What makes a nanobody side chain suit this Rieske domain?

Target, a Rieske domain-containing protein from Bacteria: MKDGSRLNEVLLIRLESDALAPETRPYAPEGIVAYSAICTHEGCEVSAWRAEAKILECPCHASLFDPRDSARVVSGPARKRLSRLPLKIVDGALVAGGGFSGRVGFQPG

Starting design, a nanobody (both chains are numbered sequentially): QVQLVESGGGLVQVGGSLRLSCVVSGSISRLGLIGWYRQAPGKRREMVADINSYGSTNYAGSVKGRFTISRDNAKKTSYLQMNNVKPEDTGVYYCRLLNVGDYWGQGTQVTVSS

Computed backbone of the complex, before any changes:
């Protein structure tokens, strides 16, 4: 089994709630979304940000993901979105509302 | 090789409507994020609206409720419907395609007059 601690890396991004797609909003309290940080193309870390367009970028091969729409693929070689970690607020604290929504890491398309 | 051509700009009265079109041509098999940006004289270019390939849209606060972005992937075209225009909407409107590359059109002038 590969290093599971790396597979648990999460991106937390605060966005305007009204900028989120309807299917994304239930998992994003106060506009905060959480996605796996592991690119679905070849498992690189999604570590870059296109600020003007508010788009996530994996710098290895320039896969782009739209955090406002459940990290669906915008462009590049990745074929599957980043896995989503649903969030909720419990007693004023932000917590995970469940596990990742799908496979984390490399996903053959 | 990839080109974006805006059209539909012109003179429009305050409170009126105008529809801009952006046609993408060239060797591109998949459209990514399409956006409309504008630049008024002496101001920085600002995002107006964008739409991803799944149909999810975003709008600048200043145009929300008045402007509607759409896309027709079969025609490789995006539209910006501008309703209830205001003098502050005057500027050059640019289409942008964010793909592996980052492509911009030449711009089309919109002038709002009273």
């Amino acid at each position: 089994m590969k290093d599971g601690s790396r597979l648990n890396e999460v991106l937390l991004i605060r966005l305007e709630s009204d900028a989120l797609a309807p299917e994304t909003r239930p998992y994003a309290p106060e506009g905060i979304v959480a996605y796996s940080a592991i690119c679905t193309h070849e498992g690189c870390e999604v570590s870059a940000w296109r600020a003007e367009a508010k788009i996530l970028e994996c710098p290895c091969h320039a896969s782009l993901f739209d955090p406002r729409d459940s990290a669906r693929v915008v462009s590049g070689p990745a074929r599957k979105r980043l896995s989503r970690l649903p969030l909720k607020i419990v007693d004023g604290a932000l917590v995970a509302g469940g596990g990742f929504s799908g496979r984390v890491g490399f996903q053959p398309g | 090789q990839v080109q974006l051509v805006e059209s539909g700009g012109g003179l429009v009265q305050v409170g009126g409507s105008l529809r801009l079109s952006c046609v993408v041509s060239g060797s591109i098999s998949r459209l990514g994020l399409i956006g409309w940006y504008r630049q008024a004289p002496g101001k920085r270019r600002e995002m107006v609206a964008d739409i991803n390939s799944y149909g999810s849209t975003n709008y600048a606060g200043s145009v929300k409720g008045r402007f509607t972005i759409s896309r027709d992937n079969a025609k490789k075209t995006s539209y910006l419907q501008m309703n209830n225009v205001k003098p502050e909407d005057t500027g050059v409107y640019y289409c942008r395609l964010l793909n592996v590359g980052d492509y911009w059109g030449q711009g089309t002038q919109v002038t709002v007059s009273s």

The structures and the binding changes described here are all computed by a prediction model; none was measured in a laboratory.

Step 1. What is the expected affinity change for the Leu31→Gln/Tyr54→Arg variant? Both residues are the binder's: Leu31, in CDR1, has no steady contact with the target, while Tyr54, in CDR2, lies against the target's Arg72.
Prediction: A decrease, and a large one. The model finds no placement it trusts, so new contacts cannot be read. A likely factor is charge: Arg at 54 puts a second positive group near Arg72. The working design stays as it was.

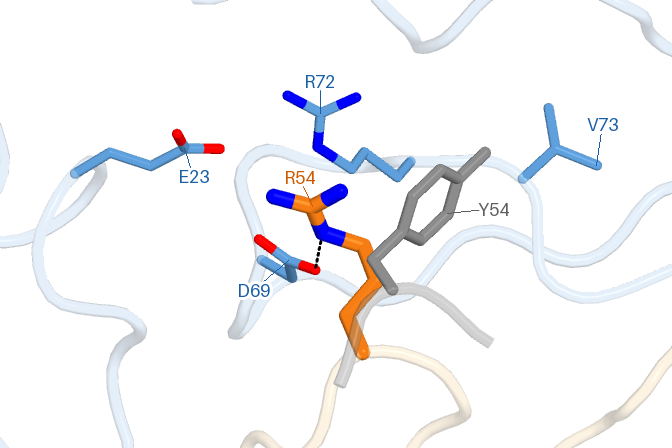
Tyr54→Arg near the target's Glu23, Asp69, Arg72 and Val73, with the old side chain in gray, the new one in orange and the target's residues in blue. Throughout, dashed lines are the polar contacts of just the one model drawn; the text goes by what most predictions agree on, which may be fewer bonds.

Step 2. What is the expected binding outcome of Asn52→Lys/Tyr54→Phe? Both positions are in CDR2. The binder's Asn52 hydrogen-bonds to the target's Asp66 and Asp69, and Tyr54 rests on Arg72.
Prediction: Probably much diminished binding. Again the pose is too uncertain to give contacts. Charge does not explain this, since Lys should attract two aspartates; perhaps its longer chain fits poorly where the short Asn sat. Neither mutation is kept.

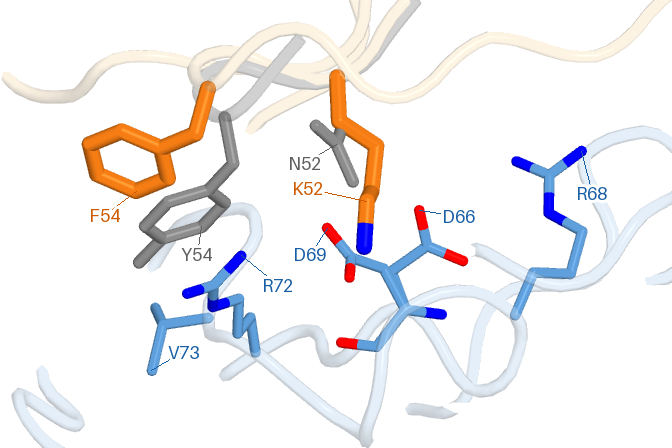
Asn52→Lys and Tyr54→Phe, laid onto the earlier design's pose, near the target's Asp66, Arg68, Asp69, Arg72 and Val73.

Step 3. Is the Asp50→Trp/Ser56→Val variant a poorer binder of the target than the working design? In CDR2, the binder's Asp50 forms a salt bridge with the target's Arg68, and Ser56 hydrogen-bonds to Asp69 and sits against it.
Prediction: Yes, a far poorer binder. No reliable pose emerges. Trp carries no charge, so it cannot replace Asp50 as a partner for Arg68, which probably contributes. The working design is unchanged.

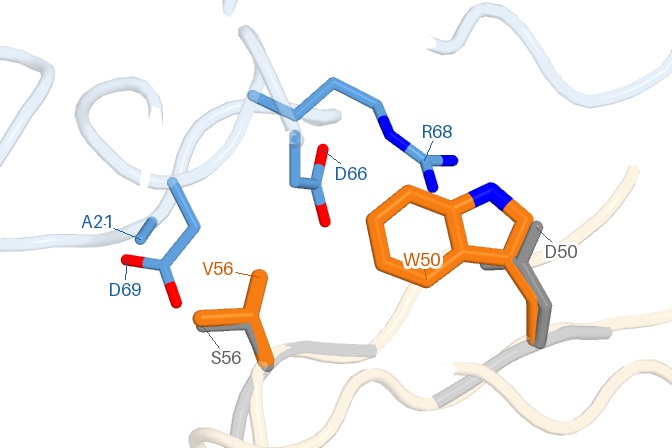
Asp50→Trp and Ser56→Val, laid onto the earlier design's pose, near the target's Ala21, Asp66, Arg68 and Asp69.

Step 4. What is the expected affinity change for the Asn52→Asp/Ser56→Pro variant? The same CDR2 contacts are at stake: Asn52 with the target's Asp66 and Asp69, and Ser56 with Asp69.
Prediction: A large decrease. The model cannot place this variant with confidence either. Asp at 52 would set a negative charge beside two target aspartates, so repulsion is a plausible cause. Both mutations are dropped.

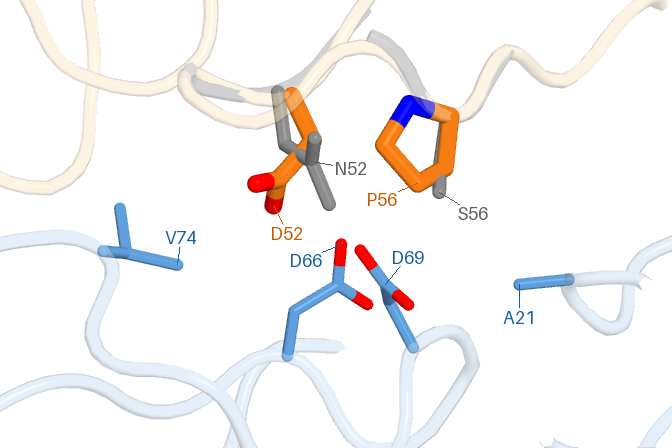
Asn52→Asp and Ser56→Pro, laid onto the earlier design's pose, near the target's Ala21, Asp66, Asp69 and Val74.

Step 5. What is the expected binding outcome of Gly32→Trp/Asn58→Leu? The binder's Gly32, in CDR1, only grazes the target's Val74. Asn58, in CDR2, does more: its side chain hydrogen-bonds to the backbone of Ala19, and it packs against Ala19 and Arg68.
Prediction: Probably much diminished binding. The contacts are left unresolved. Leu's side chain cannot form the hydrogen bond that Asn58 gives, which may be part of the loss. The working design stands.

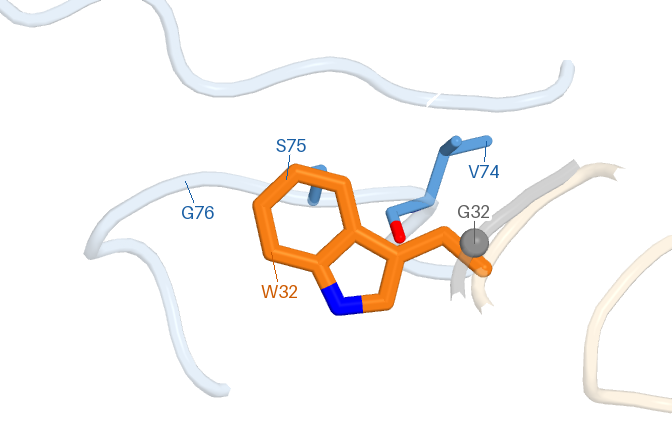
Gly32→Trp, laid onto the earlier design's pose, near the target's Val74, Ser75 and Gly76.

Step 6. Is the Tyr54→His/Val100→Arg variant a poorer binder of the target than the working design? In CDR2, Tyr54 lies on the target's Arg72; in CDR3, Val100 uses its own backbone to hydrogen-bond to Ser75.
Prediction: No, it is a better binder. His54 still lies on Arg72 and now hydrogen-bonds to it and to the backbone of Val73. Arg100 hydrogen-bonds to the backbone of His61 and packs on Ala62, though the backbone bond to Ser75 is no longer seen. Nearby, Asn52 and Ser53 gain contacts with Val74, while Ser56 loses its hydrogen bond to Asp69. The gain probably reflects the new polar side chains finding partners, but the two mutations cannot be separated. Both are carried forward.

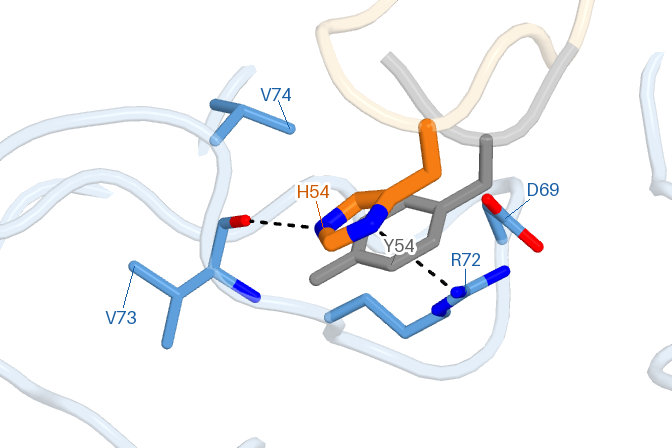
Tyr54→His near the target's Asp69, Arg72, Val73 and Val74.

Step 7. What is the expected affinity change for the Ser53→Asn/Ser56→Leu variant? Both are in CDR2. Ser53 now hydrogen-bonds through its side chain to the backbone of the target's Val74, and Ser56 rests on Asp69.
Prediction: An increase. Asn53 hydrogen-bonds to the backbones of both Val73 and Val74 and packs on Val74. Leu56 covers Ala21, Arg68 and Asp69. Arg100 regains its backbone bond to Ser75 and touches Gly76, while Asn52 leaves Val74. Both new side chains are larger, which probably lets them reach more of the target; their shares of the gain are unknown. Both join the working design.

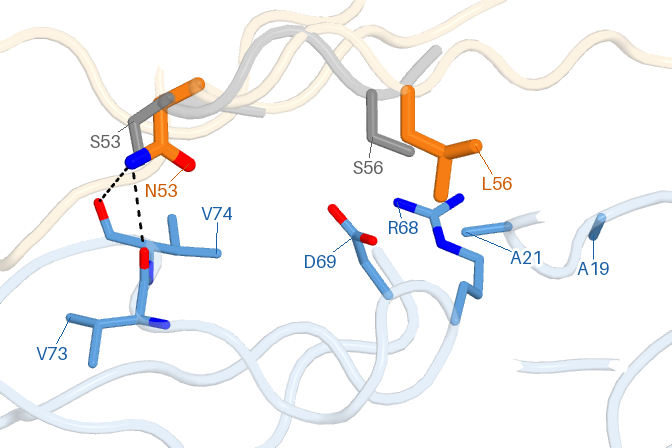
Ser53→Asn and Ser56→Leu near the target's Ala19, Ala21, Arg68, Asp69, Val73 and Val74.

Step 8. What is the expected binding outcome of Leu33→Glu/Asn99→Pro? The binder's Leu33, in CDR1, packs on the target's Ile55. Asn99, in CDR3, has only marginal contact with Leu64 and Ser75.
Prediction: Probably much diminished binding. No trustworthy pose is available. A full negative charge is a poor match for the greasy Ile55, a likely though unproven reason. Neither mutation is kept.

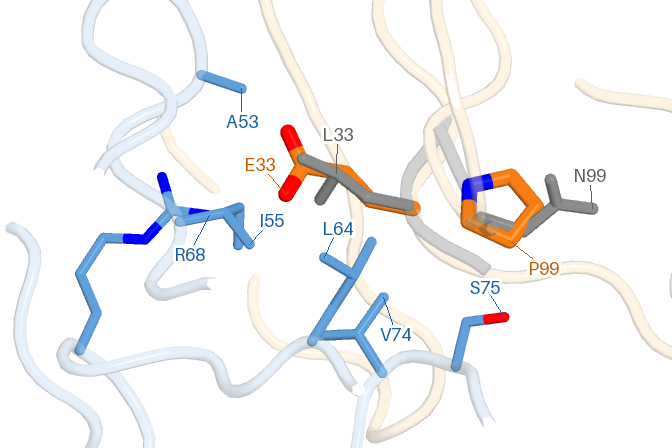
Leu33→Glu and Asn99→Pro, laid onto the earlier design's pose, near the target's Ala53, Ile55, Leu64, Arg68, Val74 and Ser75.

Step 9. Is the Asn53→Leu/Arg100→His variant a poorer binder of the target than the working design? Asn53, in CDR2, hydrogen-bonds to the backbones of the target's Val73 and Val74 and packs on Val74. Arg100, in CDR3, hydrogen-bonds to the backbone of His61, packs on Ala62 and Gly76, and bonds to Ser75 through its own backbone.
Prediction: Yes, a poorer binder. Leu53 keeps only the packing on Val74, and His100 only the backbone bond to Ser75. The lost side-chain hydrogen bonds probably matter, but the pair does not show which counts more. The working design remains.

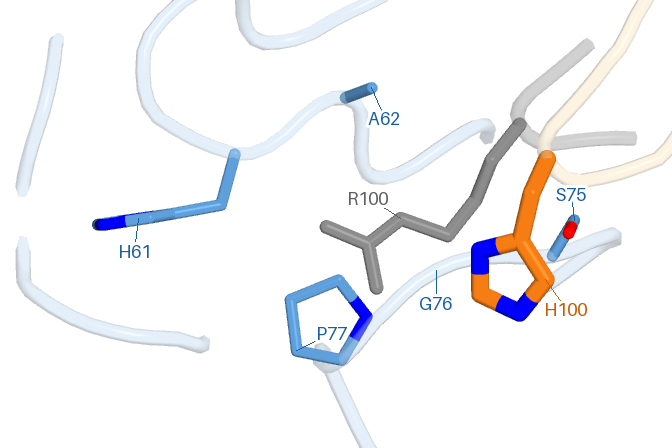
Arg100→His near the target's His61, Ala62, Ser75, Gly76 and Pro77.

Step 10. What is the expected affinity change for the Leu31→Asp/Asn52→Ile variant? Leu31, in CDR1, just brushes the target's Val74, while Asn52, in CDR2, hydrogen-bonds to Asp66 and Asp69.
Prediction: A large decrease. Asp31 touches Ser75, and Gly32 gains a backbone-to-backbone hydrogen bond with Val74. Ile52, however, only packs on Asp66. Asn53 loses its bond to the Val73 backbone and its packing on Val74, and His54 loses its bond to Arg72. Ile cannot hydrogen-bond to the aspartates through its side chain, a likely part of the cost. Both mutations are set aside.

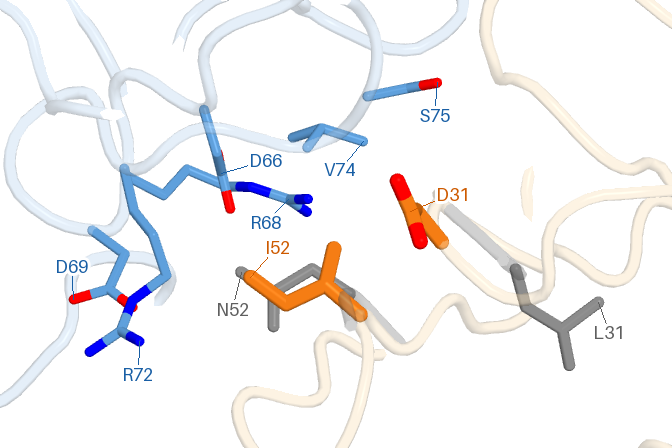
Leu31→Asp and Asn52→Ile near the target's Asp66, Arg68, Asp69, Arg72, Val74 and Ser75.

Step 11. What is the expected binding outcome of Gly32→Tyr/Asp50→Met? Gly32, in CDR1, skims the target's Val74; Asp50, in CDR2, holds its salt bridge with Arg68.
Prediction: Probably much diminished binding. Tyr32 makes a backbone-to-backbone hydrogen bond with Val74, and Met50 packs on Ala53. Two other contacts vanish: the binder's Arg45 salt bridge with Glu52 and Arg100's packing on Gly76. Uncharged Met leaves Arg68 without its partner, which may weigh heavily. The working design is unchanged.

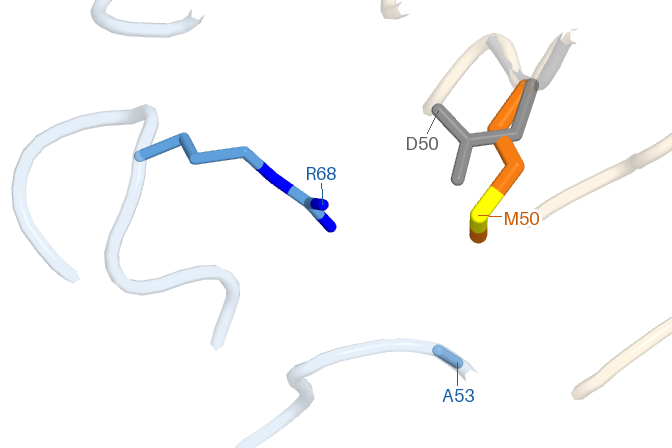
Asp50→Met near the target's Ala53 and Arg68.

Step 12. Is the Arg30→Asn/Leu33→Gln variant a poorer binder of the target than the working design? Both positions are in CDR1. Arg30 has no steady target contact at this stage, and Leu33 packs on the target's Ile55.
Prediction: No, it is a better binder. Asn30 still makes no steady contact. Gln33 stays against Ile55 and adds a side-chain hydrogen bond to the backbone of Ala53. That extra bond is a plausible source of the gain, although a contribution from position 30 cannot be excluded. Both mutations are carried forward.

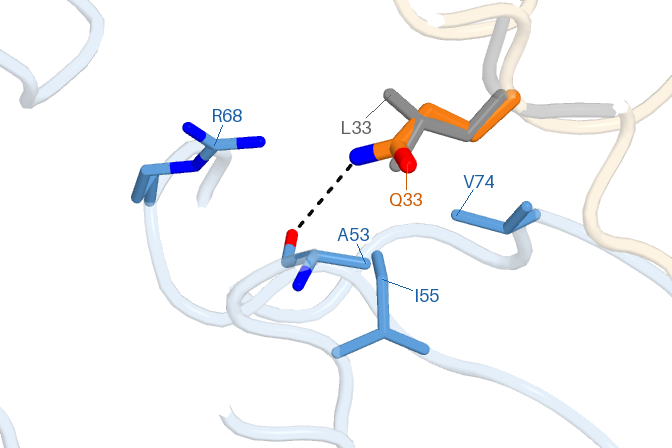
Leu33→Gln near the target's Ala53, Ile55, Arg68 and Val74.

Step 13. What is the expected affinity change for the Asn52→Arg/Asn58→Met variant? In CDR2, Asn52 hydrogen-bonds to the target's Asp66 and Asp69, and Asn58 to the backbone of Ala19, while also packing on Ala19 and Arg68.
Prediction: A large decrease. The model settles on no dependable arrangement. Met's side chain cannot supply the hydrogen bond to Ala19, which probably hurts. Neither mutation enters the working design.

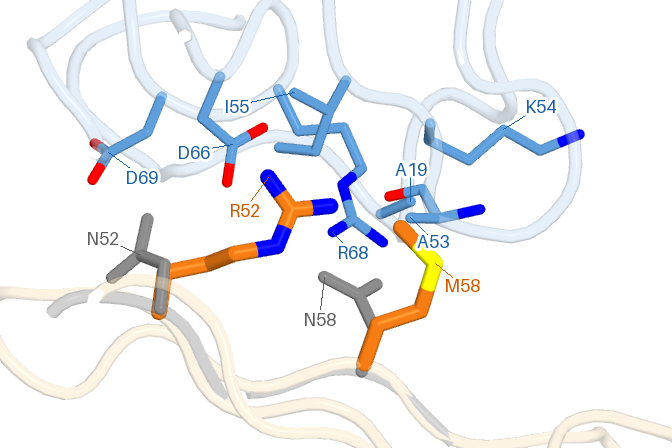
Asn52→Arg and Asn58→Met, laid onto the earlier design's pose, near the target's Ala19, Ala53, Lys54, Ile55, Asp66, Arg68 and Asp69.

Step 14. What is the expected binding outcome of Leu56→Phe/Asp102→Asn? Leu56, in CDR2, packs on the target's Ala21, Arg68 and Asp69. Asp102, in CDR3, forms a salt bridge with Arg50.
Prediction: Probably much diminished binding. The new contacts cannot be determined. Asn is neutral, so the salt bridge to Arg50 would be lost, a reasonable partial explanation. The working design keeps Leu56 and Asp102.

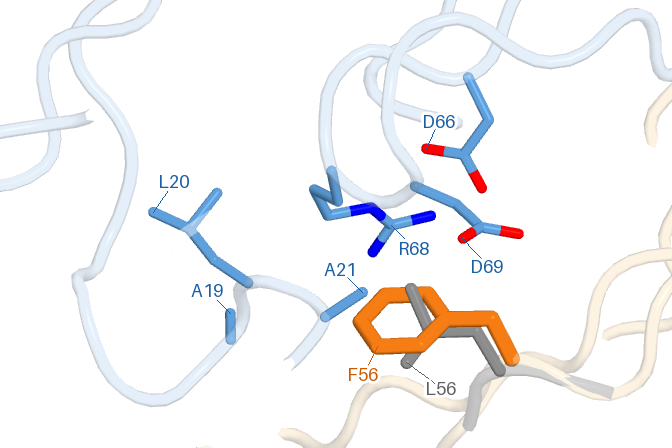
Leu56→Phe near the target's Ala19, Leu20, Ala21, Asp66, Arg68 and Asp69.

Step 15. Is the Leu98→Asn/Asn99→Leu variant a poorer binder of the target than the working design? Both are in CDR3. Leu98 packs on the target's Arg50, Ile55 and Leu64, while Asn99 makes only slight contact with Leu64 and Ser75.
Prediction: Yes, a far poorer binder. The pose is not reliable. Polar Asn is a weaker match than Leu for the apolar Ile55 and Leu64, which may explain some of the loss. Both mutations are rejected.

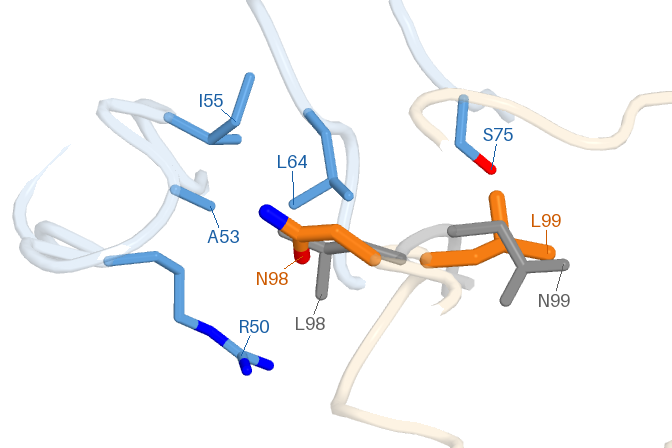
Leu98→Asn and Asn99→Leu, laid onto the earlier design's pose, near the target's Arg50, Ala53, Ile55, Leu64 and Ser75.

Step 16. What is the expected affinity change for the Asn30→Gln/Gly32→Arg variant? In CDR1, Asn30 has no steady target contact, and Gly32 barely meets the target's Val74.
Prediction: A large decrease. No confident placement results, and the old contacts are too slight to explain so large a drop. Bulk at 32, where Gly has no side chain, is one possible cause. The working design is retained.

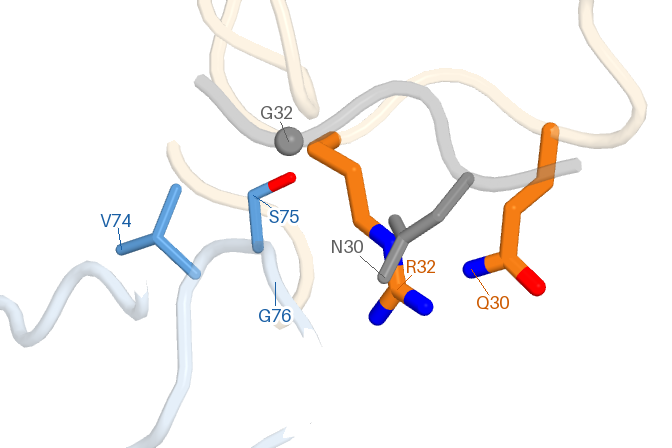
Asn30→Gln and Gly32→Arg near the target's Val74, Ser75 and Gly76.

The best design overall is therefore the one reached at step 12, carrying Arg30→Asn, Leu33→Gln, Ser53→Asn, Tyr54→His, Ser56→Leu and Val100→Arg. It is predicted to bind far better than the starting design.

Final design: QVQLVESGGGLVQVGGSLRLSCVVSGSISNLGQIGWYRQAPGKRREMVADINNHGLTNYAGSVKGRFTISRDNAKKTSYLQMNNVKPEDTGVYYCRLLNRGDYWGQGTQVTVSS

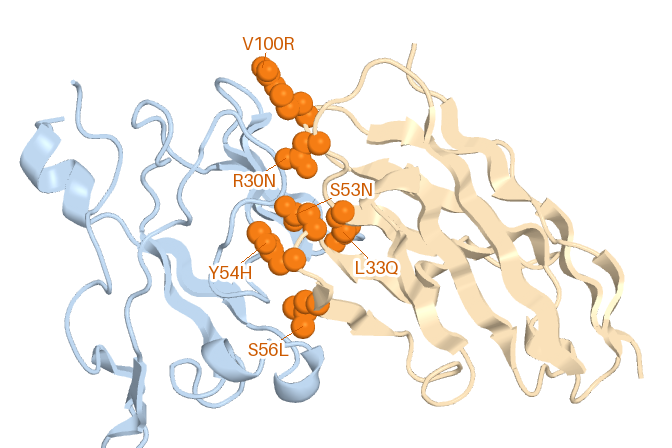
The whole final complex, with the target in pale blue, the binder in pale orange and the side chains that differ from the start as orange spheres.

What does this target want from a binder? The predictions favor a CDR2 rich in polar contacts. Asp50 answers the target's Arg68, and both uncharged replacements fare far worse. Asn52 serves Asp66 and Asp69; Lys, Arg, Asp and Ile all fail there in the model. Asn58 suits the Ala19 backbone better than Leu or Met appears to. At 53 and 54, Asn and His reach the backbone around Val73 and Val74, while at 56 Leu is favored over the Val, Pro and Phe variants.

Around these, the predictions favor Gln at 33, which pairs packing on Ile55 with a hydrogen bond, and advise against Glu. In CDR3 they favor an apolar Leu98, a long, polar Arg100 and a negative Asp102 facing Arg50. Gly32 is best left small: Trp, Tyr and Arg all come with large predicted losses.

Every mutation was tried alongside another, so these lessons about single positions remain tentative.